# Design review: a minibinder for a streptococcal GrpB family protein

The starting design was a 70-residue minibinder that laid its second and third helices against a GrpB family protein from Streptococcus. Nothing was measured: all structures and effects on binding were computed.

Target sequence: MRKREMKLELYNNKWPEQYQEIKEELTKLLSGLELECHHFGSTSIKGMTSKPIIDILIFVKNINMVDTYNDSMLQSGYVAKGENGIPRRRYFVKYAKDEINHIVHIHFYEKGDPKGLQELRFRDYLKENRMAFKRYLEVKVEASEKYKDNPEAYQNHKSTVIDDINKEIAKTKAFK

Starting design: MDFLEKFRRLSEREQRLIFSLMRIESENRREGAYSAGRELAFYLFGIDPEIFRQGVAYFREEYGKEFDED

This is the structural model for those sequences.
Amino acid sequence: MRKREMKLELYNNKWPEQYQEIKEELTKLLSGLELECHHFGSTSIKGMTSKPIIDILIFVKNINMVDTYNDSMLQSGYVAKGENGIPRRRYFVKYAKDEINHIVHIHFYEKGDPKGLQELRFRDYLKENRMAFKRYLEVKVEASEKYKDNPEAYQNHKSTVIDDINKEIAKTKAFK
Amino acid sequence: MDFLEKFRRLSEREQRLIFSLMRIESENRREGAYSAGRELAFYLFGIDPEIFRQGVAYFREEYGKEFDED
Repeated sequence: MRKREMKLELYNNKWPEQYQEIKEELTKLLSGLELECHHFGSTSIKGMTSKPIIDILIFVKNINMVDTYNDSMLQSGYVAKGENGIPRRRYFVKYAKDEINHIVHIHFYEKGDPKGLQELRFRDYLKENRMAFKRYLEVKVEASEKYKDNPEAYQNHKSTVIDDINKEIAKTKAFK
Repeated sequence: MDFLEKFRRLSEREQRLIFSLMRIESENRREGAYSAGRELAFYLFGIDPEIFRQGVAYFREEYGKEFDED
């Protein structure tokens, strides 16, 4: 049985363009909602080696209204996953042609949700902090080599470094 | 500074990361991603881009990776 591969690619200069194309598509699909769209995750960080998955974070006024678009999203290939373990999030996945690997992840949060805001702070910190960038890259490459066919183990391997970086972000803001 | 001198000063973890980046670049045949690993190695570690490129060529030859025919 084939499983998702945690195979990393070097940064692709076309990833920002791919994000913009998806944003335009989502704006049309969700025209009844006011959207604040952000490119986030590793493909949003110039130079970062990552899985080639475009991560998009969207703030909306009312998270429950996203559910009314699940069928329209599915018609464009975005499969609704509900909260998928994070309360008050709506998560969507678009699959590759192999129907196993992912090519787009969409995370909806209500405006002001601290979980969504923290994701953007993490992105911005890695853009501006070379040592944090290096540490995150190191752990991703290690995880991809050790847990190539195991998405859960891959994610767990990275989680400690992610937590440490988030603690740094909290301390840096408190003292600046 | 000579590549071997600079490389030997790096931690074992950093050395492994550099080799992993060379391997990943040797496997990457997409236009637009062409030089990202060599720029990253220079940005993070000061590794000469030309020396990095030679390492990529070594991995392509040593491990029998397919040449790009796309």

Residues belong to the binder unless identified as the target's. Leu17, Leu40 and Leu44 covered a helical face of the target that included Phe133, Leu137 and Val141. Polar contacts bordered this patch. Arg13 formed salt bridges with target Glu138 and Glu142, Glu14 paired with target Lys134, and Ser20 and Arg23 engaged target Glu145. Ile24, Glu25, Arg30 and Ala36 met a loop near the target's N-terminus, around its Leu10.

Each step mutated the incumbent, the best design up to that point, and was compared with it.

## 1. Ser20 to Val, Asn28 to Leu

Following Ser20 to Val and Asn28 to Leu, the design was predicted to bind more weakly and was set aside. Ser20 had hydrogen-bonded to target Glu145, while Asn28, also on helix 2, only grazed target Leu10. Valine lacks the hydroxyl for that bond, but the variant could not be placed reliably and neither mutation was isolated.

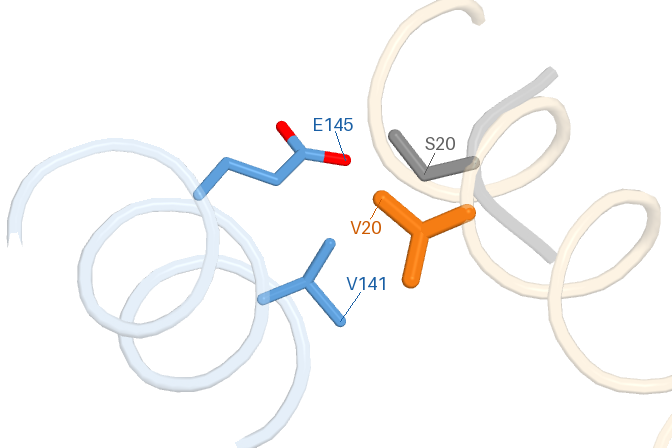
Ser20 to Val, overlaid on the earlier pose near target Val141 and Glu145, with the old side chain gray, the new one orange and target residues blue. Here and below, any dashes link polar atoms that lie close in one sampled model; the discussion ignores those that don't recur across predictions.

## 2. Leu17 to Arg, Asn28 to His, Ala36 to Glu, Leu44 to Asp

Calculations indicated that Leu17 to Arg, Asn28 to His, Ala36 to Glu and Leu44 to Asp together disfavored complex formation. No dependable pose emerged. Leu17 and Leu44 had rested on the target's helical face, and Ala36 on its loop. Burying charges is costly, which may explain why the starting design stayed ahead.

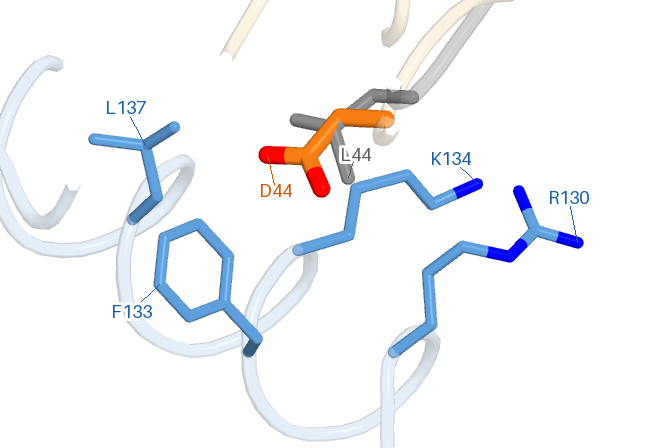
Leu44 to Asp, overlaid on the earlier pose, with target Arg130, Phe133, Lys134 and Leu137.

## 3. Arg13 to Lys, Asn28 to Tyr

With Arg13 to Lys and Asn28 to Tyr built in, the binder was expected to be a looser partner, and both were dropped. Its placement was uncertain. Lysine keeps the charge but lacks arginine's broad guanidinium group, which suits bridging target Glu138 and Glu142. The bulky tyrosine could equally have been responsible.

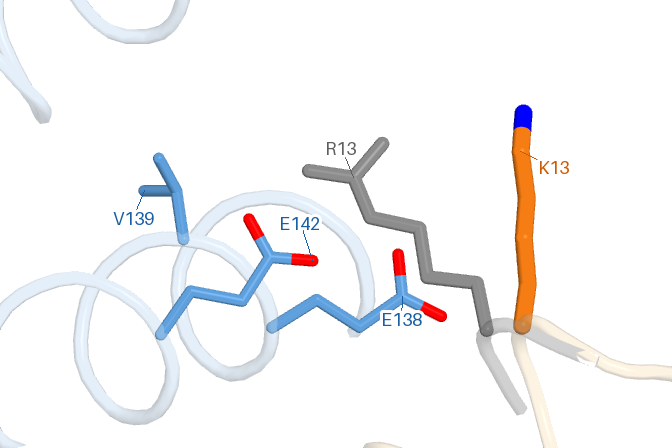
Arg13 to Lys, superposed on the earlier pose, with target Glu138, Val139 and Glu142.

## 4. Leu17 to Asn

In the presence of Leu17 to Asn, modelled binding appeared diminished. Leucine had packed against target Leu137, Glu138 and Val141, whereas the variant had no well-defined position. A shorter, polar amide probably covered this largely nonpolar surface poorly. Leu17 was retained.

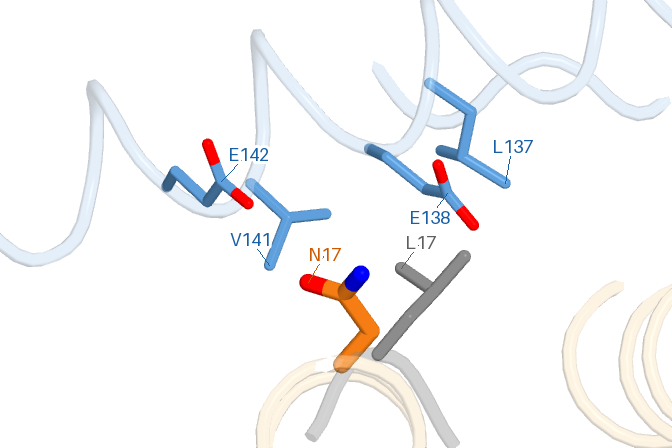
Leu17 to Asn beside target Leu137, Glu138, Val141 and Glu142.

## 5. Leu17 to Met, Arg23 to Pro, Asn28 to Ser, Leu44 to Val

Combining Leu17 to Met, Arg23 to Pro, Asn28 to Ser and Leu44 to Val decreased predicted affinity, leaving the incumbent in place. The complex was too uncertain to assign contacts. Proline cannot replace the salt bridge to target Glu145 and may have distorted helix 2, while valine offers less reach toward target Phe133.

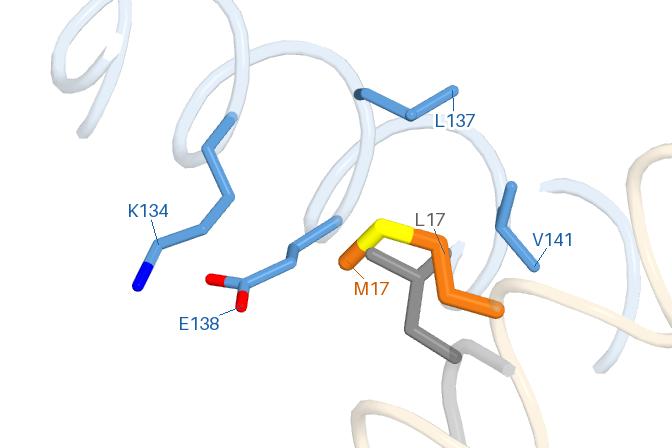
Leu17 to Met, overlaid on the earlier pose, with target Lys134, Leu137, Glu138 and Val141.

## 6. Asn28 to Gln

Swapping Asn28 to Gln gave a stronger predicted binder, which became the incumbent. Where asparagine had only brushed target Leu10, glutamine hydrogen-bonded to that residue's backbone and lay against target Glu9. The extra methylene apparently brought the same amide chemistry within reach of the loop.

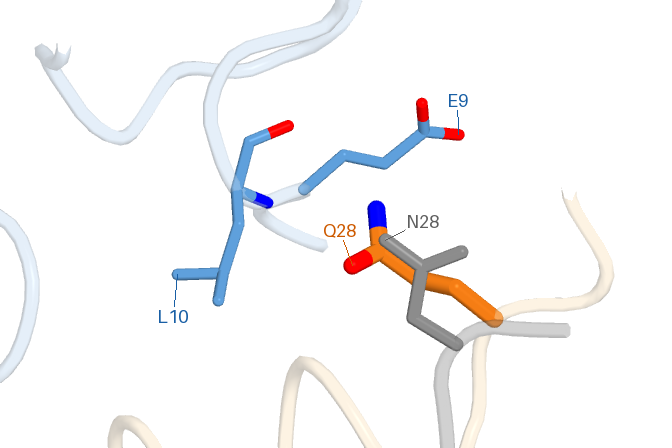
Asn28 to Gln beside target Glu9 and Leu10.

## 7. Leu17 to Phe

After Leu17 to Phe, the design was computed to bind more weakly, so leucine stayed. The ring still met target Leu137, Glu138 and Val141, and a close approach of like charges between Glu14 and target Glu138 disappeared. These contacts did not explain the loss; perhaps a flat ring fitted less well than branched leucine.

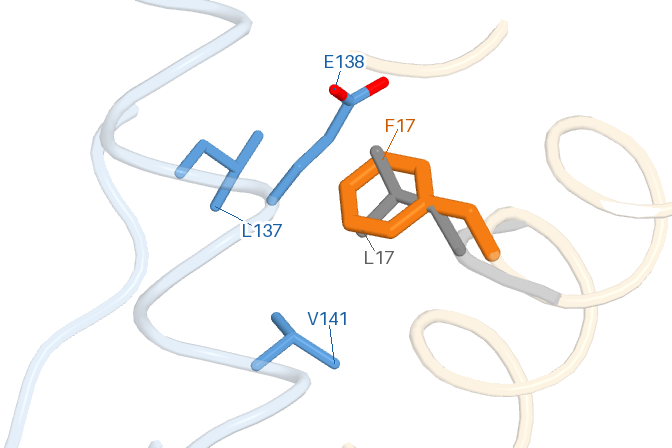
Leu17 to Phe with target Leu137, Glu138 and Val141.

## 8. Arg8 to Glu, Gly37 to Leu

Calculations indicated that Arg8 to Glu with Gly37 to Leu strongly favored complex formation, and both were carried forward. Position 8, on helix 1, made no persistent contact before or after, and position 37, on helix 3, still only skimmed target Leu10. Elsewhere, Leu21 gained packing against target Thr49 and Tyr43 against target Phe133, while Ile24 lost its packing against target Leu10.

Replacing flexible glycine may have steadied helix 3, and the charge reversal may have altered interactions within the binder. Neither mutation could be credited alone.

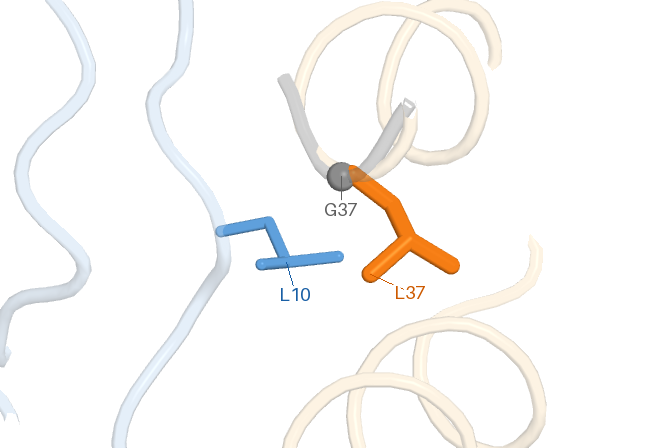
Gly37 to Leu near target Leu10.

## 9. Ser20 to Ala, Leu21 to Tyr, Gln28 to Leu, Ala33 to Leu

Introducing Ser20 to Ala, Leu21 to Tyr, Gln28 to Leu and Ala33 to Leu made a far looser predicted partner, which was discarded. It had no trustworthy pose. The groups that hydrogen-bonded to target Glu145 and the target Leu10 backbone from positions 20 and 28 were gone. Tyrosine may also have crowded Leu21's site against target Thr49 and Leu137.

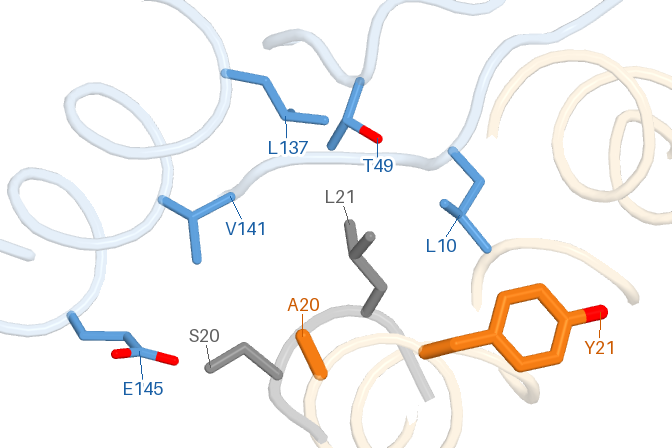
Leu21 to Tyr and Ser20 to Ala, overlaid on the earlier pose, with target Leu10, Thr49, Leu137, Val141 and Glu145.

## 10. Ser20 to Arg, Ile24 to Leu, Arg30 to Tyr, Ala36 to Met

With Ser20 to Arg, Ile24 to Leu, Arg30 to Tyr and Ala36 to Met present, computed binding appeared greatly diminished, and none was kept. Along the target's loop, Ile24 had packed against target Leu8 and Glu9, Arg30 had hydrogen-bonded to the backbone, and Ala36 had touched target Tyr11. Reshaping them together plausibly spoiled that fit, although no reliable structure showed how.

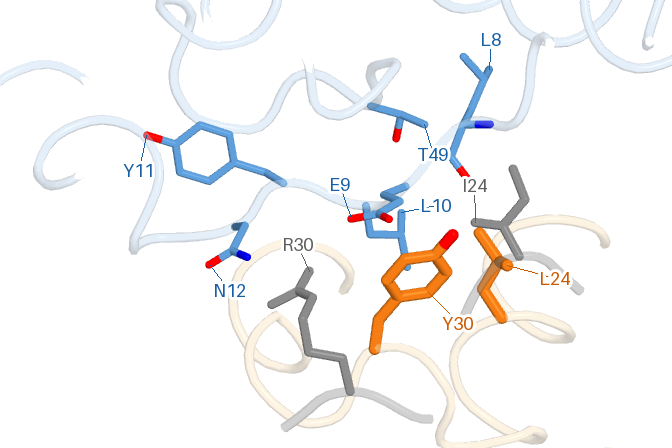
Arg30 to Tyr and Ile24 to Leu, superposed on the earlier pose, with target Leu8 through Asn12 and Thr49.

## 11. Arg30 to Leu

The Arg30 to Leu mutation lowered predicted affinity and was rejected. From the loop between helices 2 and 3, arginine had hydrogen-bonded to the backbone of target Leu10 and Tyr11 and rested against target Asn12. Leucine made only marginal contact with target Glu9. Its inability to form side-chain hydrogen bonds was the likely cause.

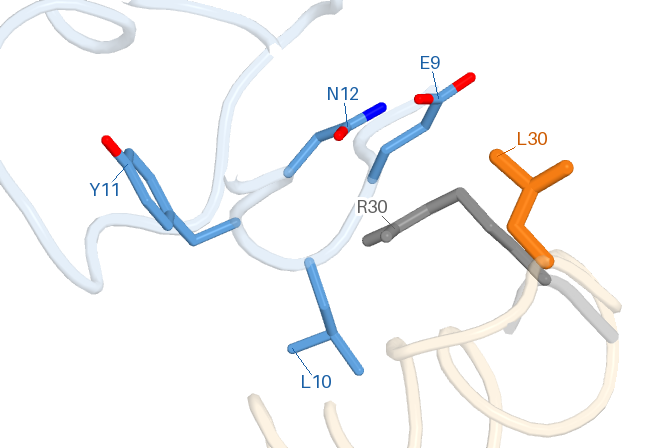
Arg30 to Leu with target Glu9, Leu10, Tyr11 and Asn12.

## 12. Arg23 to Met, Phe45 to Leu

Changing Arg23 to Met and Phe45 to Leu left a much weaker predicted binder, and the incumbent stood. The variant's position was unresolved. Arg23 had paired with target Glu145, whereas Phe45 by then only grazed target Lys134. Losing the salt bridge was the more obvious explanation, but Phe45 might also have supported the binder's fold.

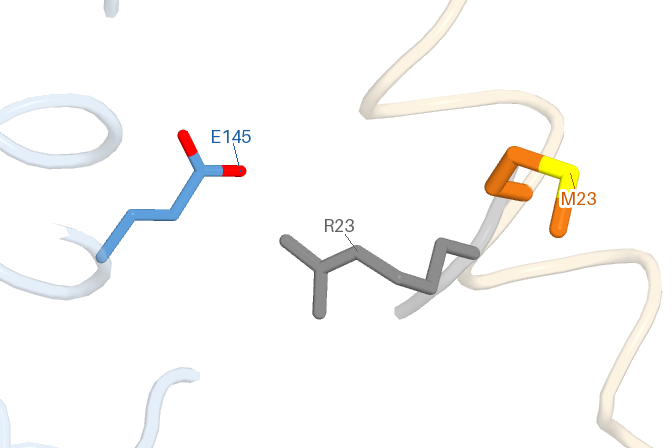
Arg23 to Met, overlaid on the earlier pose, beside target Glu145.

## 13. Glu25 to Ala, Ala41 to Tyr

Following Glu25 to Ala and Ala41 to Tyr, the design was predicted to bind more strongly and became the incumbent. Ala25 kept the packing against target Leu10, now joined by Ile24 and Leu37. Ala36 eased off target Tyr11, and Glu14 no longer sat close to the like-charged target Glu138. A small nonpolar residue may suit target Leu10 better than glutamate. Position 41, on helix 3, still made no lasting contact but could have contributed indirectly.

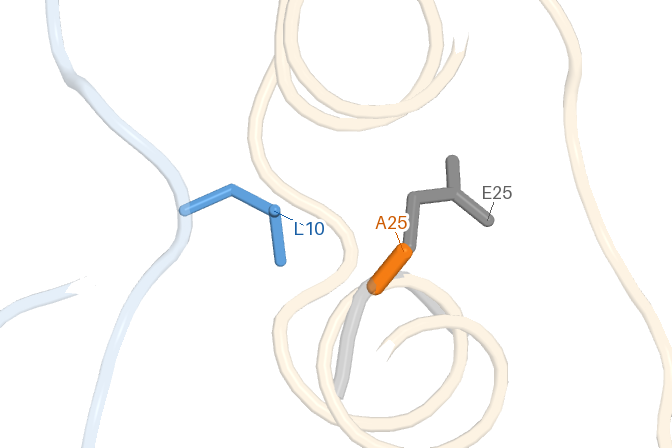
Glu25 to Ala beside target Leu10.

## 14. Ala36 to Val

In the calculations, Ala36 to Val disfavored complex formation, so alanine remained. Alanine had lightly touched target Leu10 and Tyr11. Valine packed against the latter, but Leu21 lost its packing against target Thr49. The branched side chain may have shifted the binder or strained helix 3, outweighing the local gain.

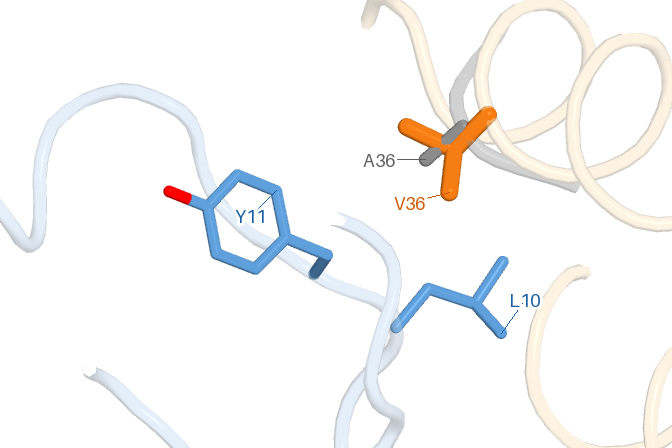
Ala36 to Val with target Leu10 and Tyr11.

## 15. Lys65 to Glu

With Lys65 to Glu introduced, the binder was expected to be about as tight a partner as before, and the mutation was not adopted. Neither residue at this loop position made sustained contact with the target, consistent with the charge reversal mattering little.

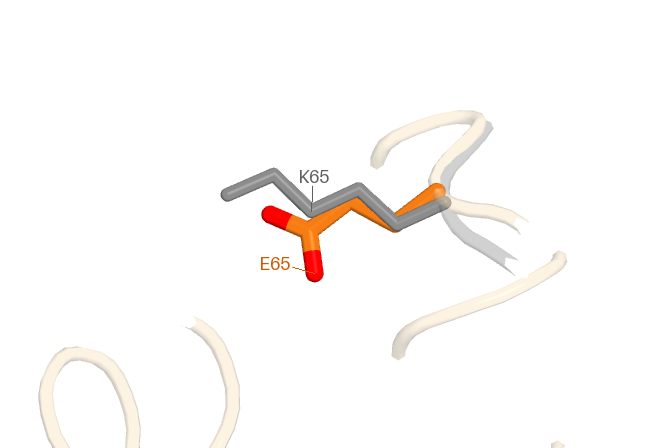
Lys65 to Glu, with no target residue close enough to draw.

## 16. Arg13 to Ala, Leu17 to Phe, Ala25 to Phe, Phe45 to Val

In the presence of Arg13 to Ala, Leu17 to Phe, Ala25 to Phe and Phe45 to Val, modelled binding fell sharply, and the set was dropped. Ala13 lost the salt bridges to target Glu138 and Glu142, and Val45 made no stable contact. Both new rings kept their predecessors' partners.

Gln28 and Ala36 gained packing against target Leu10, but Leu21 came away from target Thr49 and Leu137, and Leu44 from target Phe133. These losses probably added to the penalty seen for Phe17 alone in step 7.

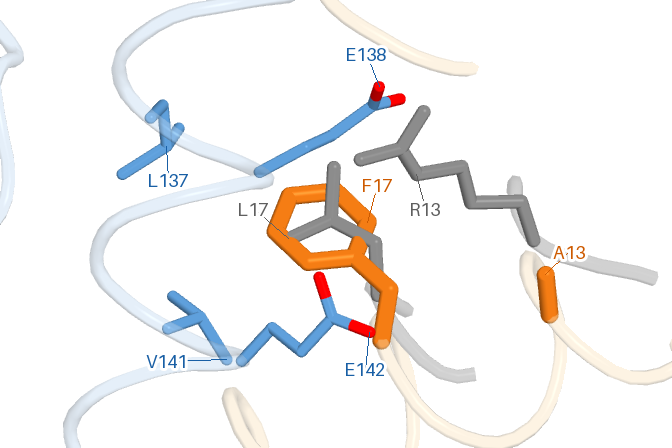
Leu17 to Phe and Arg13 to Ala with target Leu137, Glu138, Val141 and Glu142.

## 17. Arg13 to Asn, Ile24 to Met

Together, Arg13 to Asn and Ile24 to Met decreased computed affinity and were not retained. Short, neutral asparagine no longer engaged target Glu138 or Glu142. Met24 kept contact with target Leu8 but traded target Glu9 and Leu10 for target Thr49. Packing also lapsed between Leu21 and target Leu137, and between Ala25 and target Leu10. Either the lost charge or the altered packing could have accounted for the decline.

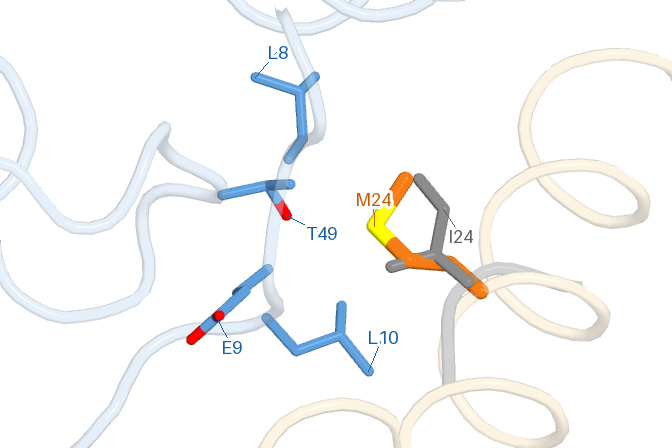
Ile24 to Met with target Leu8, Glu9, Leu10 and Thr49.

## 18. Phe19 to Leu, Ile47 to Ser, Tyr58 to Trp, Asp68 to Val

Swapping Phe19 to Leu, Ile47 to Ser, Tyr58 to Trp and Asp68 to Val gave a stronger predicted binder, and all were kept. Position 19 lay on helix 2, position 58 on helix 4 and the others in loops, none in steady contact with the target before or after. Arg13 lost its salt bridge to target Glu138, and Leu37 its packing against target Leu10, so the contact changes did not explain the gain.

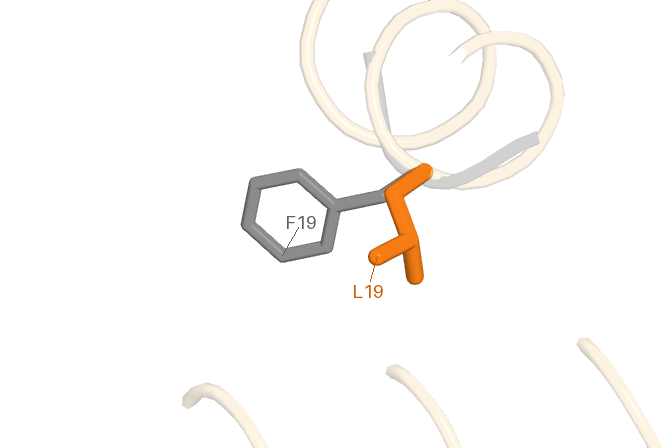
Phe19 to Leu, with no target residue near enough to show.

## The resulting design

The design from step 18 was the best overall, with predicted binding far better than the start's.

Final sequence: MDFLEKFERLSEREQRLILSLMRIASEQRREGAYSALRELYFYLFGSDPEIFRQGVAWFREEYGKEFVED

It carried Arg8 to Glu, Phe19 to Leu, Glu25 to Ala, Asn28 to Gln, Gly37 to Leu, Ala41 to Tyr, Ile47 to Ser, Tyr58 to Trp and Asp68 to Val. Its confidently modelled interface spanned the target's helical face and N-terminal loop, with Leu21 against target Thr49 and Tyr43 against target Arg130 and Phe133.

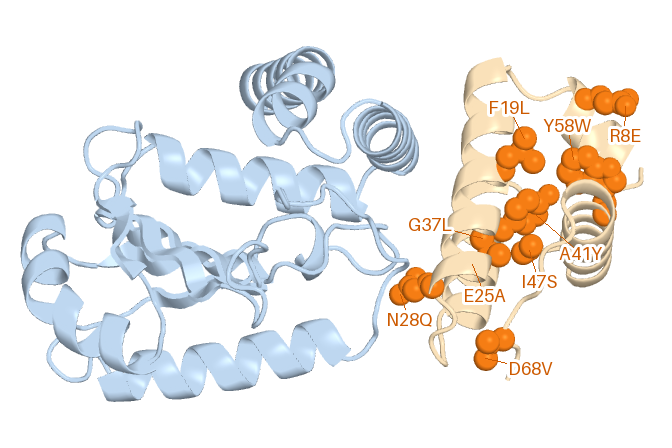
The whole final complex, with the target pale blue, the binder pale orange and side chains that differ from the start as orange spheres.

## What this target wants from a binder

The predictions favored aliphatic cover for target Phe133, Leu137 and Val141, supplied by Leu17, Leu40 and Leu44. Evidence was clearest at position 17, where leucine beat both asparagine and phenylalanine; Leu40 was never varied.

Around that patch, favored designs kept complementary polar groups. In the final model, Arg13 and Arg16 faced target Glu142, Ser20 and Arg23 faced target Glu145, and Glu14 faced target Lys134. Every variant replacing Arg13, Ser20 or Arg23 fared worse, although each carried other mutations too.

At the target's loop, the predictions favored long hydrogen-bonding side chains that reached its backbone, Gln28 and Arg30, each supported by a single mutation. Beside them they favored nonpolar Leu21 and Ile24 and small residues at 25 and 36, though only position 36 was tested alone.

The predictions argued against polar or aromatic residues at 17, hydrophobic replacements at 28 or 30, added bulk at 36, and removing the positive charges that faced the target's glutamates.